# Side-chain changes in a minibinder against a CBS domain-containing protein

The target was a CBS domain-containing protein from Pseudomonadota.

Target sequence: MVSTLHAAGVGTQENRTRRRFMTYTRLPARSLDQNAGLLRPACILPERVGLENPALDVMTDFRRLTAFIATPGDTITQAEERMIRRKVRLLFVMDTLDRVAGLITSTDIQGEKPLKIVQSRGIRRDEVLVADIMTPVDRLEAVDFDDIAHARVGHVLETLKARGRQHALVIEHTEGRQMVRGLLSLSQLCKQLGVTVETTEVADTFLEIEQQLAHV

Starting binder: MKKKKKKKKILTGKIYDSKGNEYKLIVIAVADEDSKPEDLFDDADYLLLYIYDKDGKEVYKARFNNSL

Predicted starting complex, target first:
Amino acid sequence: MVSTLHAAGVGTQENRTRRRFMTYTRLPARSLDQNAGLLRPACILPERVGLENPALDVMTDFRRLTAFIATPGDTITQAEERMIRRKVRLLFVMDTLDRVAGLITSTDIQGEKPLKIVQSRGIRRDEVLVADIMTPVDRLEAVDFDDIAHARVGHVLETLKARGRQHALVIEHTEGRQMVRGLLSLSQLCKQLGVTVETTEVADTFLEIEQQLAHV
Amino acid sequence: MKKKKKKKKILTGKIYDSKGNEYKLIVIAVADEDSKPEDLFDDADYLLLYIYDKDGKEVYKARFNNSL
Repeated sequence: MVSTLHAAGVGTQENRTRRRFMTYTRLPARSLDQNAGLLRPACILPERVGLENPALDVMTDFRRLTAFIATPGDTITQAEERMIRRKVRLLFVMDTLDRVAGLITSTDIQGEKPLKIVQSRGIRRDEVLVADIMTPVDRLEAVDFDDIAHARVGHVLETLKARGRQHALVIEHTEGRQMVRGLLSLSQLCKQLGVTVETTEVADTFLEIEQQLAHV
Repeated sequence: MKKKKKKKKILTGKIYDSKGNEYKLIVIAVADEDSKPEDLFDDADYLLLYIYDKDGKEVYKARFNNSL
């Protein structure tokens, strides 16, 4: 950055104005209050919502939070380690042109897909690639951000229900290109709806479940 | 690897409509016996979601399969 220097006459004995390189001054500063808090991104979404709340209250917004990624050439072991390290269960798979190639979840890695690849190709599990088991981009569905911006939490629930999906992508168009703007997650939605874990153990029969539901 | 036993785990909550009426929210997750409660949505083979009004009447039901 090139600054225009504005010379001050202070401290010079010459009667001419000098310009200097550094024209920026320090910003004023003051002591931090003893009760100062810290803003954190995790405080952006409300702790509790109802079905009539704006849908944006339950959307993970990638203009505010960075999604974690994998490449198609990563091994599934590398992807799983990244999920553990980053404390996430989902990675966007990005190609070398910075385009979405697909999506991979911990369920994909722990499910039957790697076994089928091992069997069909005769390779070791540690040779299975993200590209081999990811959900490819041509199987990904998304909702427009403009629709989400005018929707309620209830519409999000119905959207997930319609395909029986636990996740949905939110897209917008920027400069003629479709961009993944956000993520809707059944897990996040239920947490904000106030779902809590019971300490009661699992019911083993349909009758037990119906009885528990009648008393809840 | 040994196949883990699947169990039905129950999570509960409360939701409110715009008029403040309380409804009961029930989620049943079919997941490995050792799945942690905070992981149930990601670990479950499928989830069943029910909403009941104050009189115990079912007013909503949905099924959610694996992520993607």

Nothing was measured at the bench; every structure and outcome here is a computed prediction.

## Candidate 1: F41Y/D42A/N65T

In the starting binder's loops, F41 rested on target L186, S187 and C190, D42 formed a salt bridge with target R89, and N65 paired backbones with target G164. Computed against the start, F41Y/D42A/N65T was strongly negative for binding. No reliable complex emerged. Losing the charge pair or burying a hydroxyl may have been costly.

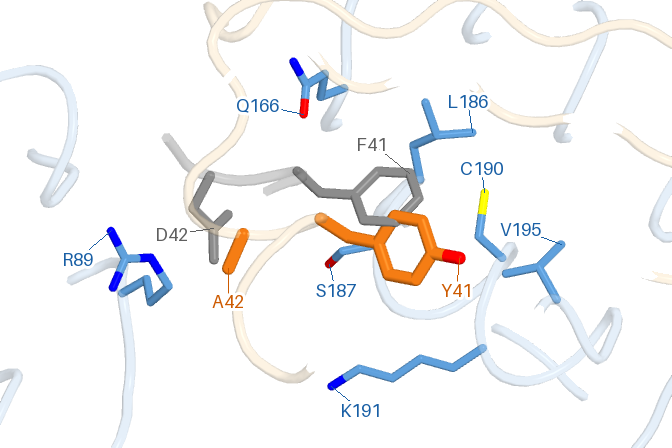
F41Y/D42A near target R89, L186 and C190, with old side chains gray, new ones orange and target residues blue. Only one of the repeated predictions is pictured each time, with dashes for its possible hydrogen bonds; the text follows the consensus of the predictions, so the two can differ.

## Candidate 2: T12S/I15T/Y16Q/N65E

On the binder's first strand, T12 hydrogen-bonded to target T196 and E198, I15 lay against target L51 and L193, and Y16 grazed target L51; loop residue N65 bonded to target G164. According to the prediction, this variant bound far worse than the running best. Its placement was uncertain, though threonine at 15 plausibly covered the target leucines poorly.

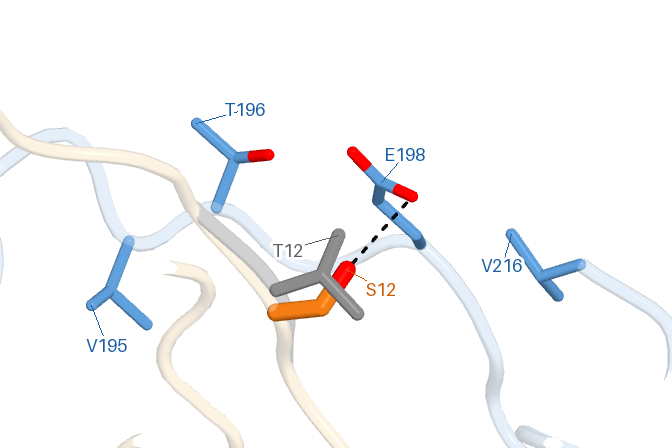
T12S beside target T196 and E198.

## Candidate 3: K8W/I15Q/N66Q

Binder K8 leaned on target I209, I15 met target L51 and L193, and loop residue N66 brushed target G164. Together, the changes impaired predicted binding. The pose was unresolved, but a polar glutamine at 15 may have mismatched its hydrophobic surroundings.

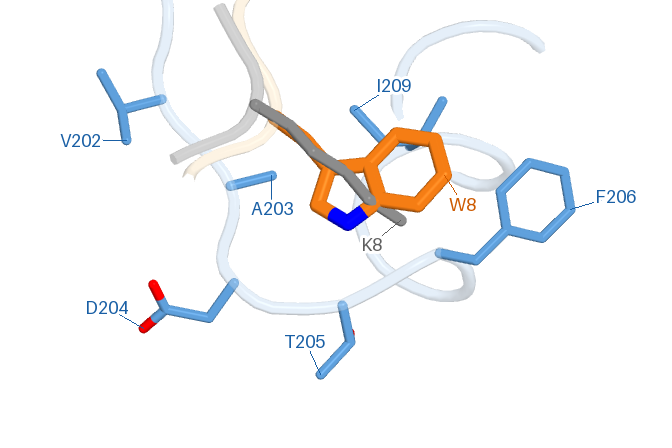
K8W near target F206 and I209.

## Candidate 4: K8D/D42Y/F64M

Binder K8 touched target I209, D42 paired with target R89, and fourth-strand F64 sat among target L160, K161, G164 and L186. The K8D/D42Y/F64M form was modelled to grip far less tightly, with no dependable pose. An acid beside isoleucine, the lost salt bridge or the missing ring could each have contributed.

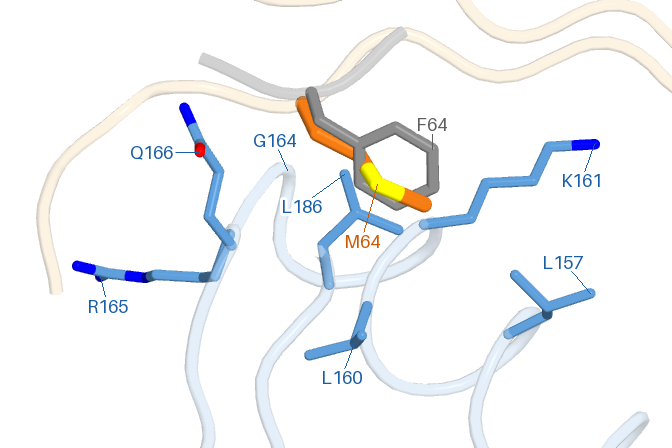
F64M among target L160, K161 and L186.

## Candidate 5: K14R/P37V/F64S/L68Q

First-strand K14 made a backbone hydrogen bond with target R48, and F64 occupied the target's L160 pocket. In the binder's loops, P37 touched target V197 and L68 touched target L103 and T105. My read on the prediction: probably a large loss in affinity. The binder could not be placed reliably, perhaps because 64 and 68 both turned polar.

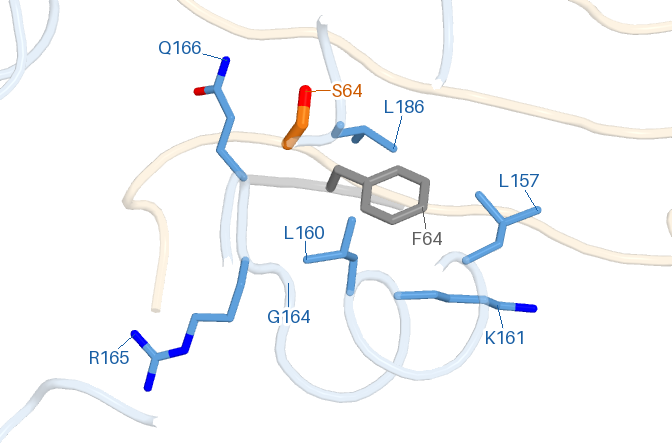
F64S near target L160, G164 and L186.

## Candidate 6: K14R/F64W

Binder K14 bonded to target R48, and F64 nestled between target L160 and L186. With K14R/F64W introduced, predicted affinity fell sharply. No trustworthy structure resulted. Tryptophan may have been too bulky for the pocket, although K14R was never tested alone.

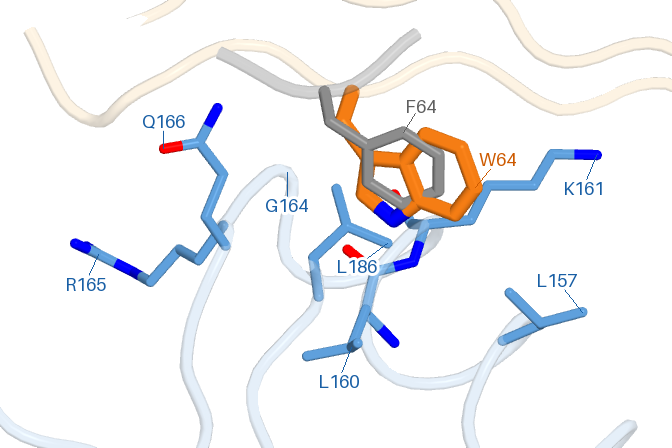
F64W among target L160, K161 and L186.

## Candidate 7: D39E/Y60I/F64A

Binder loop residue D39 skimmed target R89. Fourth-strand Y60 lay on target L157 and K161 and hydrogen-bonded to target E158, beside binder F64's pocket. Computed against the running best, the set was strongly negative for binding. New contacts were indeterminate; removing both rings probably left that target helix poorly covered.

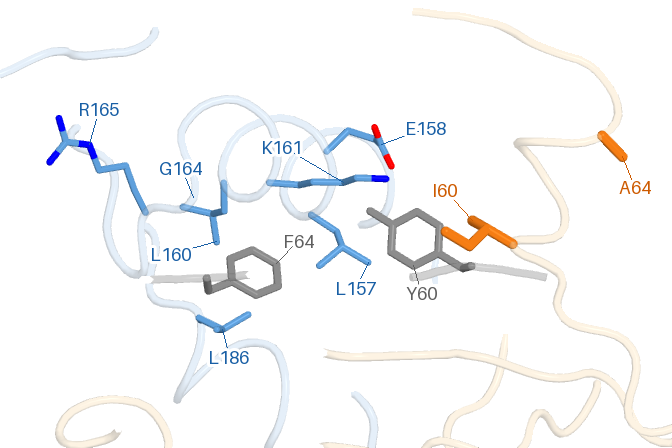
Y60I/F64A laid onto the earlier design's pose, near target L157, E158 and K161.

## Candidate 8: T12G/Y60N/A62D

Binder T12 paired backbones with target T196, while Y60 and A62 both touched target K161. According to the prediction, this variant bound far worse than the running best, still the starting design. Its pose was unsettled. Glycine, asparagine and aspartate are all poor strand formers, so the binder's sheet may have suffered.

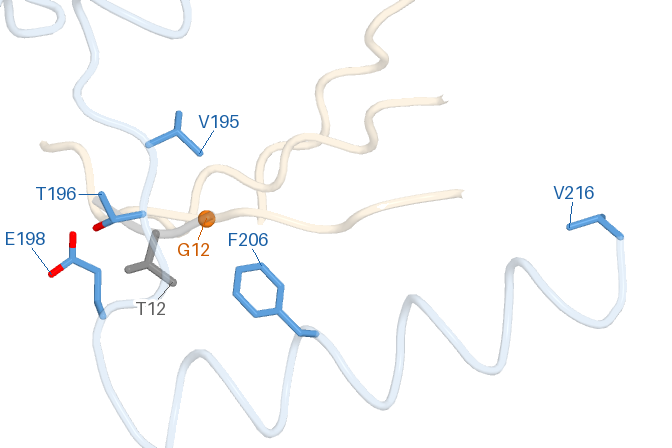
T12G beside target T196 and E198.

## Candidate 9: I15L/E38Y

Binder I15 contacted target L51 and L193, whereas loop residue E38 had no consistent partner. The pair of changes greatly improved predicted binding and became the running best. L15 kept target L193, Y38 reached target I84, and binder K6 and K8 gained backbone pairing with target A203 and E201. Longer strand pairing and the new hydrophobic contact may explain the gain, but neither change was isolated.

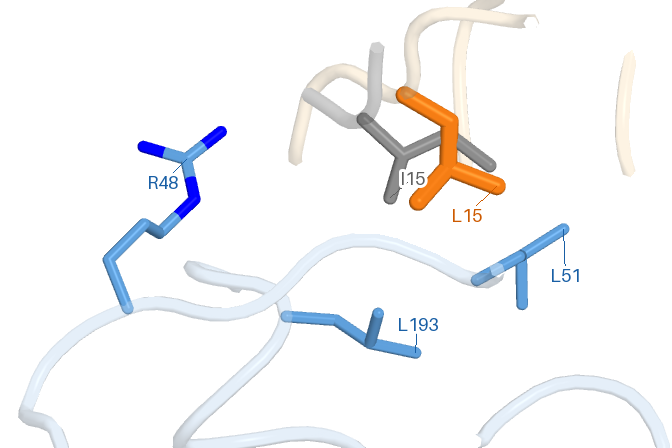
I15L near target R48, L51 and L193.

## Candidate 10: K14L/V27L/A44L

Binder K14 and loop residue A44 made backbone hydrogen bonds with target R48 and Q166, respectively; second-strand V27 touched target C190. The K14L/V27L/A44L form was predicted to grip far less tightly. L27 added target V195, but L14 and L44 lost those bonds, and binder D42 lost a salt bridge with target K191. The extra hydrophobic bulk apparently could not replace polar contacts.

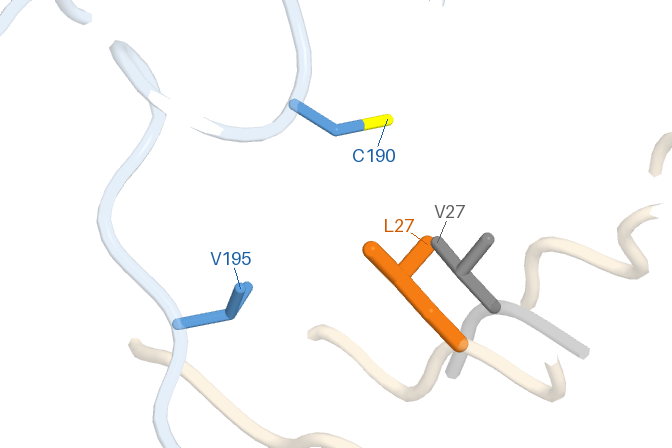
V27L beside target C190 and V195.

## Candidate 11: K6R/F41R/D42E/Y60R

Binder K6 paired with target A203, F41 covered target C190 and V195, D42 bonded to target S187 and K191, and Y60 lay across target L157 and K161. My read on the computation: probably a steep loss in affinity. No clear pose formed. Arginines at 41 and 60 may have traded ring packing for repulsion from the target lysines.

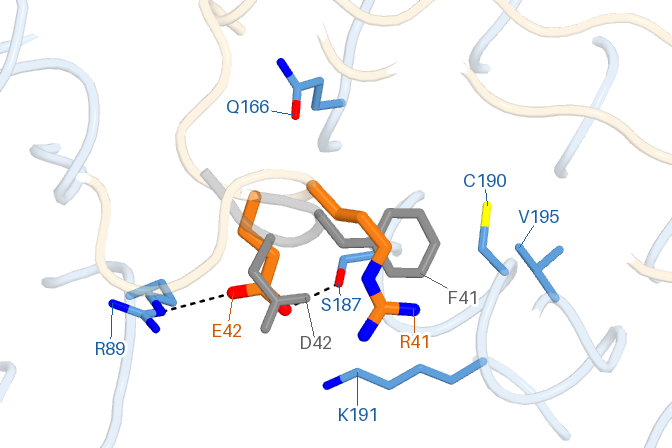
F41R/D42E near target S187, C190 and K191.

## Candidate 12: K6V/A62Y/F64L

Binder K6 bonded to target A203, A62 touched target K161, and F64 filled the neighbouring pocket. With these changes introduced, computed affinity fell a long way. The complex was poorly defined; tyrosine may have crowded the target helix, or leucine fitted less well than a flat ring.

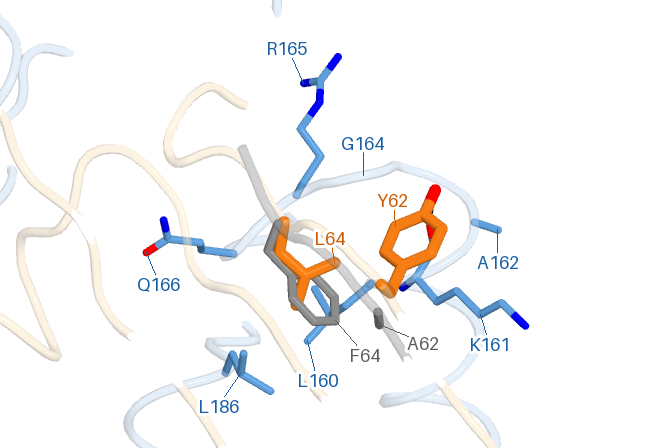
A62Y/F64L near target L160, K161 and L186.

## Candidate 13: I28F/Y38N/D45H/L68Y

In the binder, second-strand I28 touched target I209, Y38 touched target I84, third-strand D45 bonded to target Q166, and terminal L68 met target L103 and T135. Computed against the running best, the set was positive for binding and was carried forward.

Y68 kept that packing, added target L140 and R165, and hydrogen-bonded to target R165 and the E141 backbone. It also paired backbones with target Q166 and H167. F28, N38 and H45 made little or no contact, so tyrosine's ring and hydroxyl offered a plausible explanation, though Y68 was not tested alone.

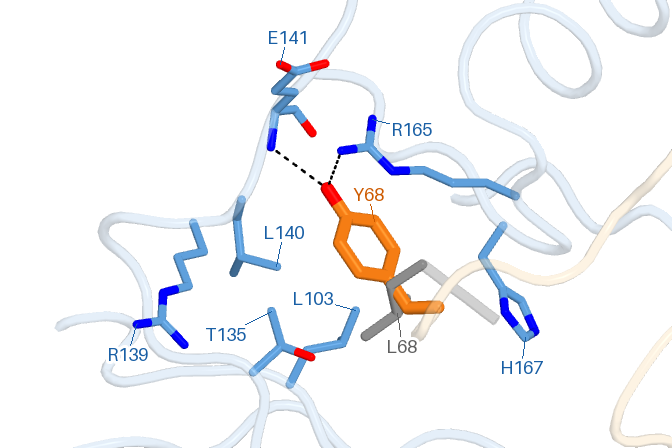
L68Y among target L103, L140, E141 and R165.

## Candidate 14: L11A/H45D/Y68A

First-strand L11 covered target V195 through V197, H45 grazed target Q110, and Y68 sat between target L103 and R165. According to the prediction, this variant bound far worse than the running best. It had no credible placement, possibly because the alanines stripped packing from separate parts of the interface.

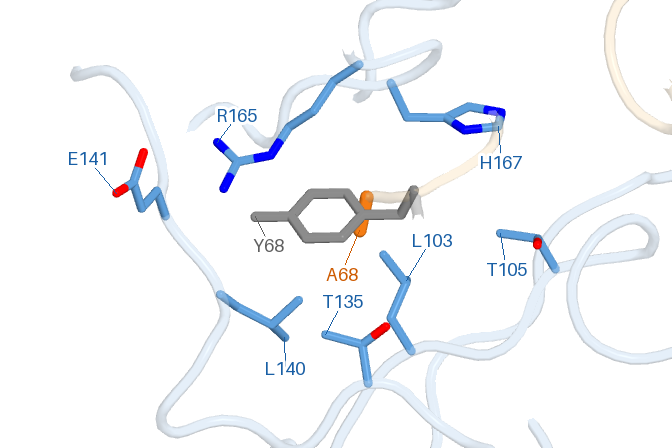
Y68A laid onto the earlier design's pose, near target L103, L140 and R165.

## Candidate 15: K5R/K8I/L47I

Binder loop residue K5 brushed target V202 and D204, K8 held target E201 by backbone pairing and a salt bridge, and third-strand L47 touched target Q166 and L186. These changes improved predicted binding and joined the running best. R5 settled on target V202 and formed a salt bridge with target D204. I8 kept its backbone pairing but traded its salt bridge for packing against target I209, while I47 retained its partners. Better charge and hydrophobic matching may both have helped.

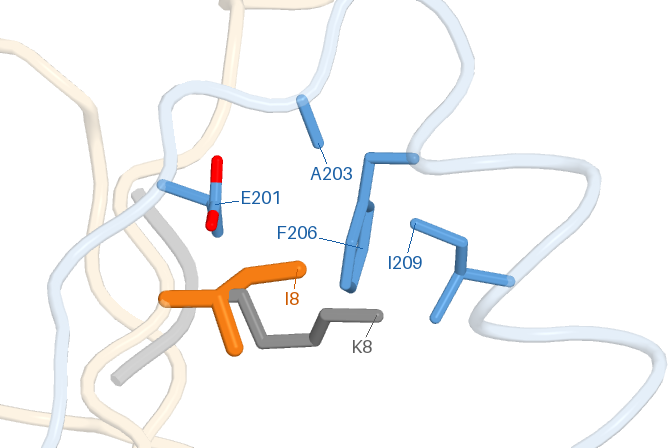
K8I near target E201 and I209.

## Candidate 16: R5K/N38Y/L40P/Y60F

Binder R5 paired with target D204, N38 touched target R89, loop residue L40 covered target C190 and K191, and Y60 hydrogen-bonded to target E158. This form was modelled to grip far less tightly. All those contacts disappeared, although F60 still lay on target L157 and K161. Proline may have distorted the loop, compounding the lost polar bonds.

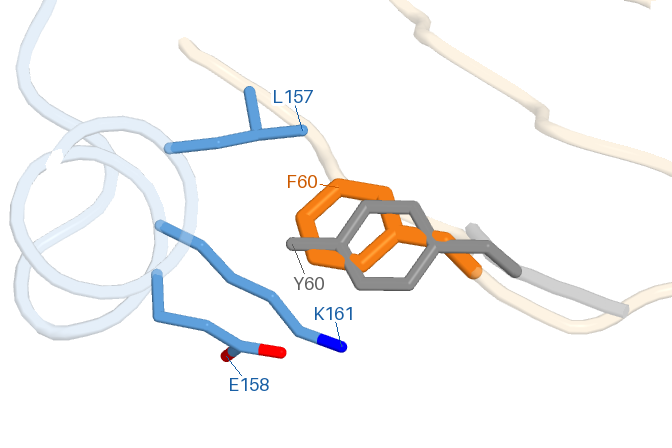
Y60F beside target L157, E158 and K161.

## Candidate 17: R5Y/I8L/Y16S/Y68R

Binder R5 engaged target D204, I8 met target E201 and I209, Y16 lacked a steady partner, and Y68 lay against target L103 and R165. With these changes introduced, predicted affinity fell steeply. The pose shifted: Y5 moved onto target I209 and L213, L8 made only glancing contact, and R68 found no lasting partner. Arginine may have been unwelcome in a partly hydrophobic site containing target R165.

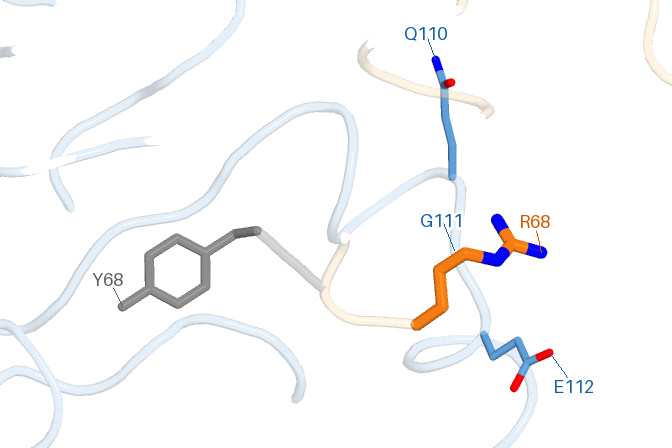
Y68R near target Q110, G111 and E112, with the old binder laid onto the new pose.

## The final design

Candidate 15 was the overall best, carrying K5R/K8I/I15L/I28F/E38N/D45H/L47I/L68Y. It was predicted to bind far better than the start, with a confidently modelled interface.

Final sequence: MKKKRKKIKILTGKLYDSKGNEYKLIVFAVADEDSKPNDLFDDAHYILLYIYDKDGKEVYKARFNNSY

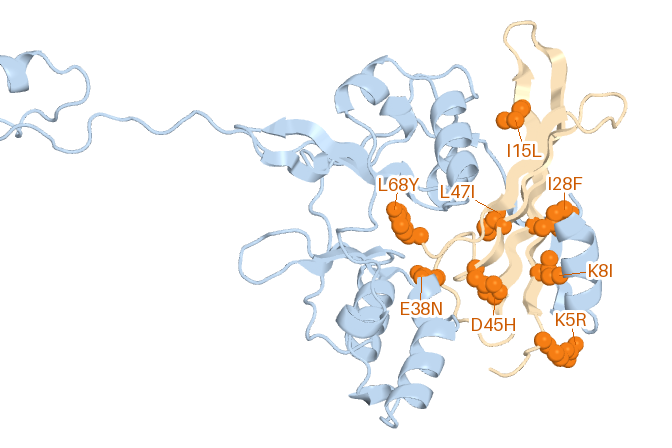
The final complex, with the target pale blue, the binder pale orange and changed side chains as orange spheres.

## What this target wants

The predictions favored a first binder strand paired along target T196 to A203, with arginine at 5 facing target D204 and aliphatic residues at 8, 11 and 15 covering target I209, V195 and L193. They also favored binder L40 and F41 against target C190, a small residue at 62, and phenylalanine at 64 between target L160 and L186. Tyrosine suited binder positions 60 and 68, where it could both pack and hydrogen-bond.

They disfavored sets that put polar residues at binder position 15, proline at 40 or arginine at 41, 60 or 68, and every set that replaced F41, Y60 or F64. Because changes always came in groups, each of these preferences remains an inference.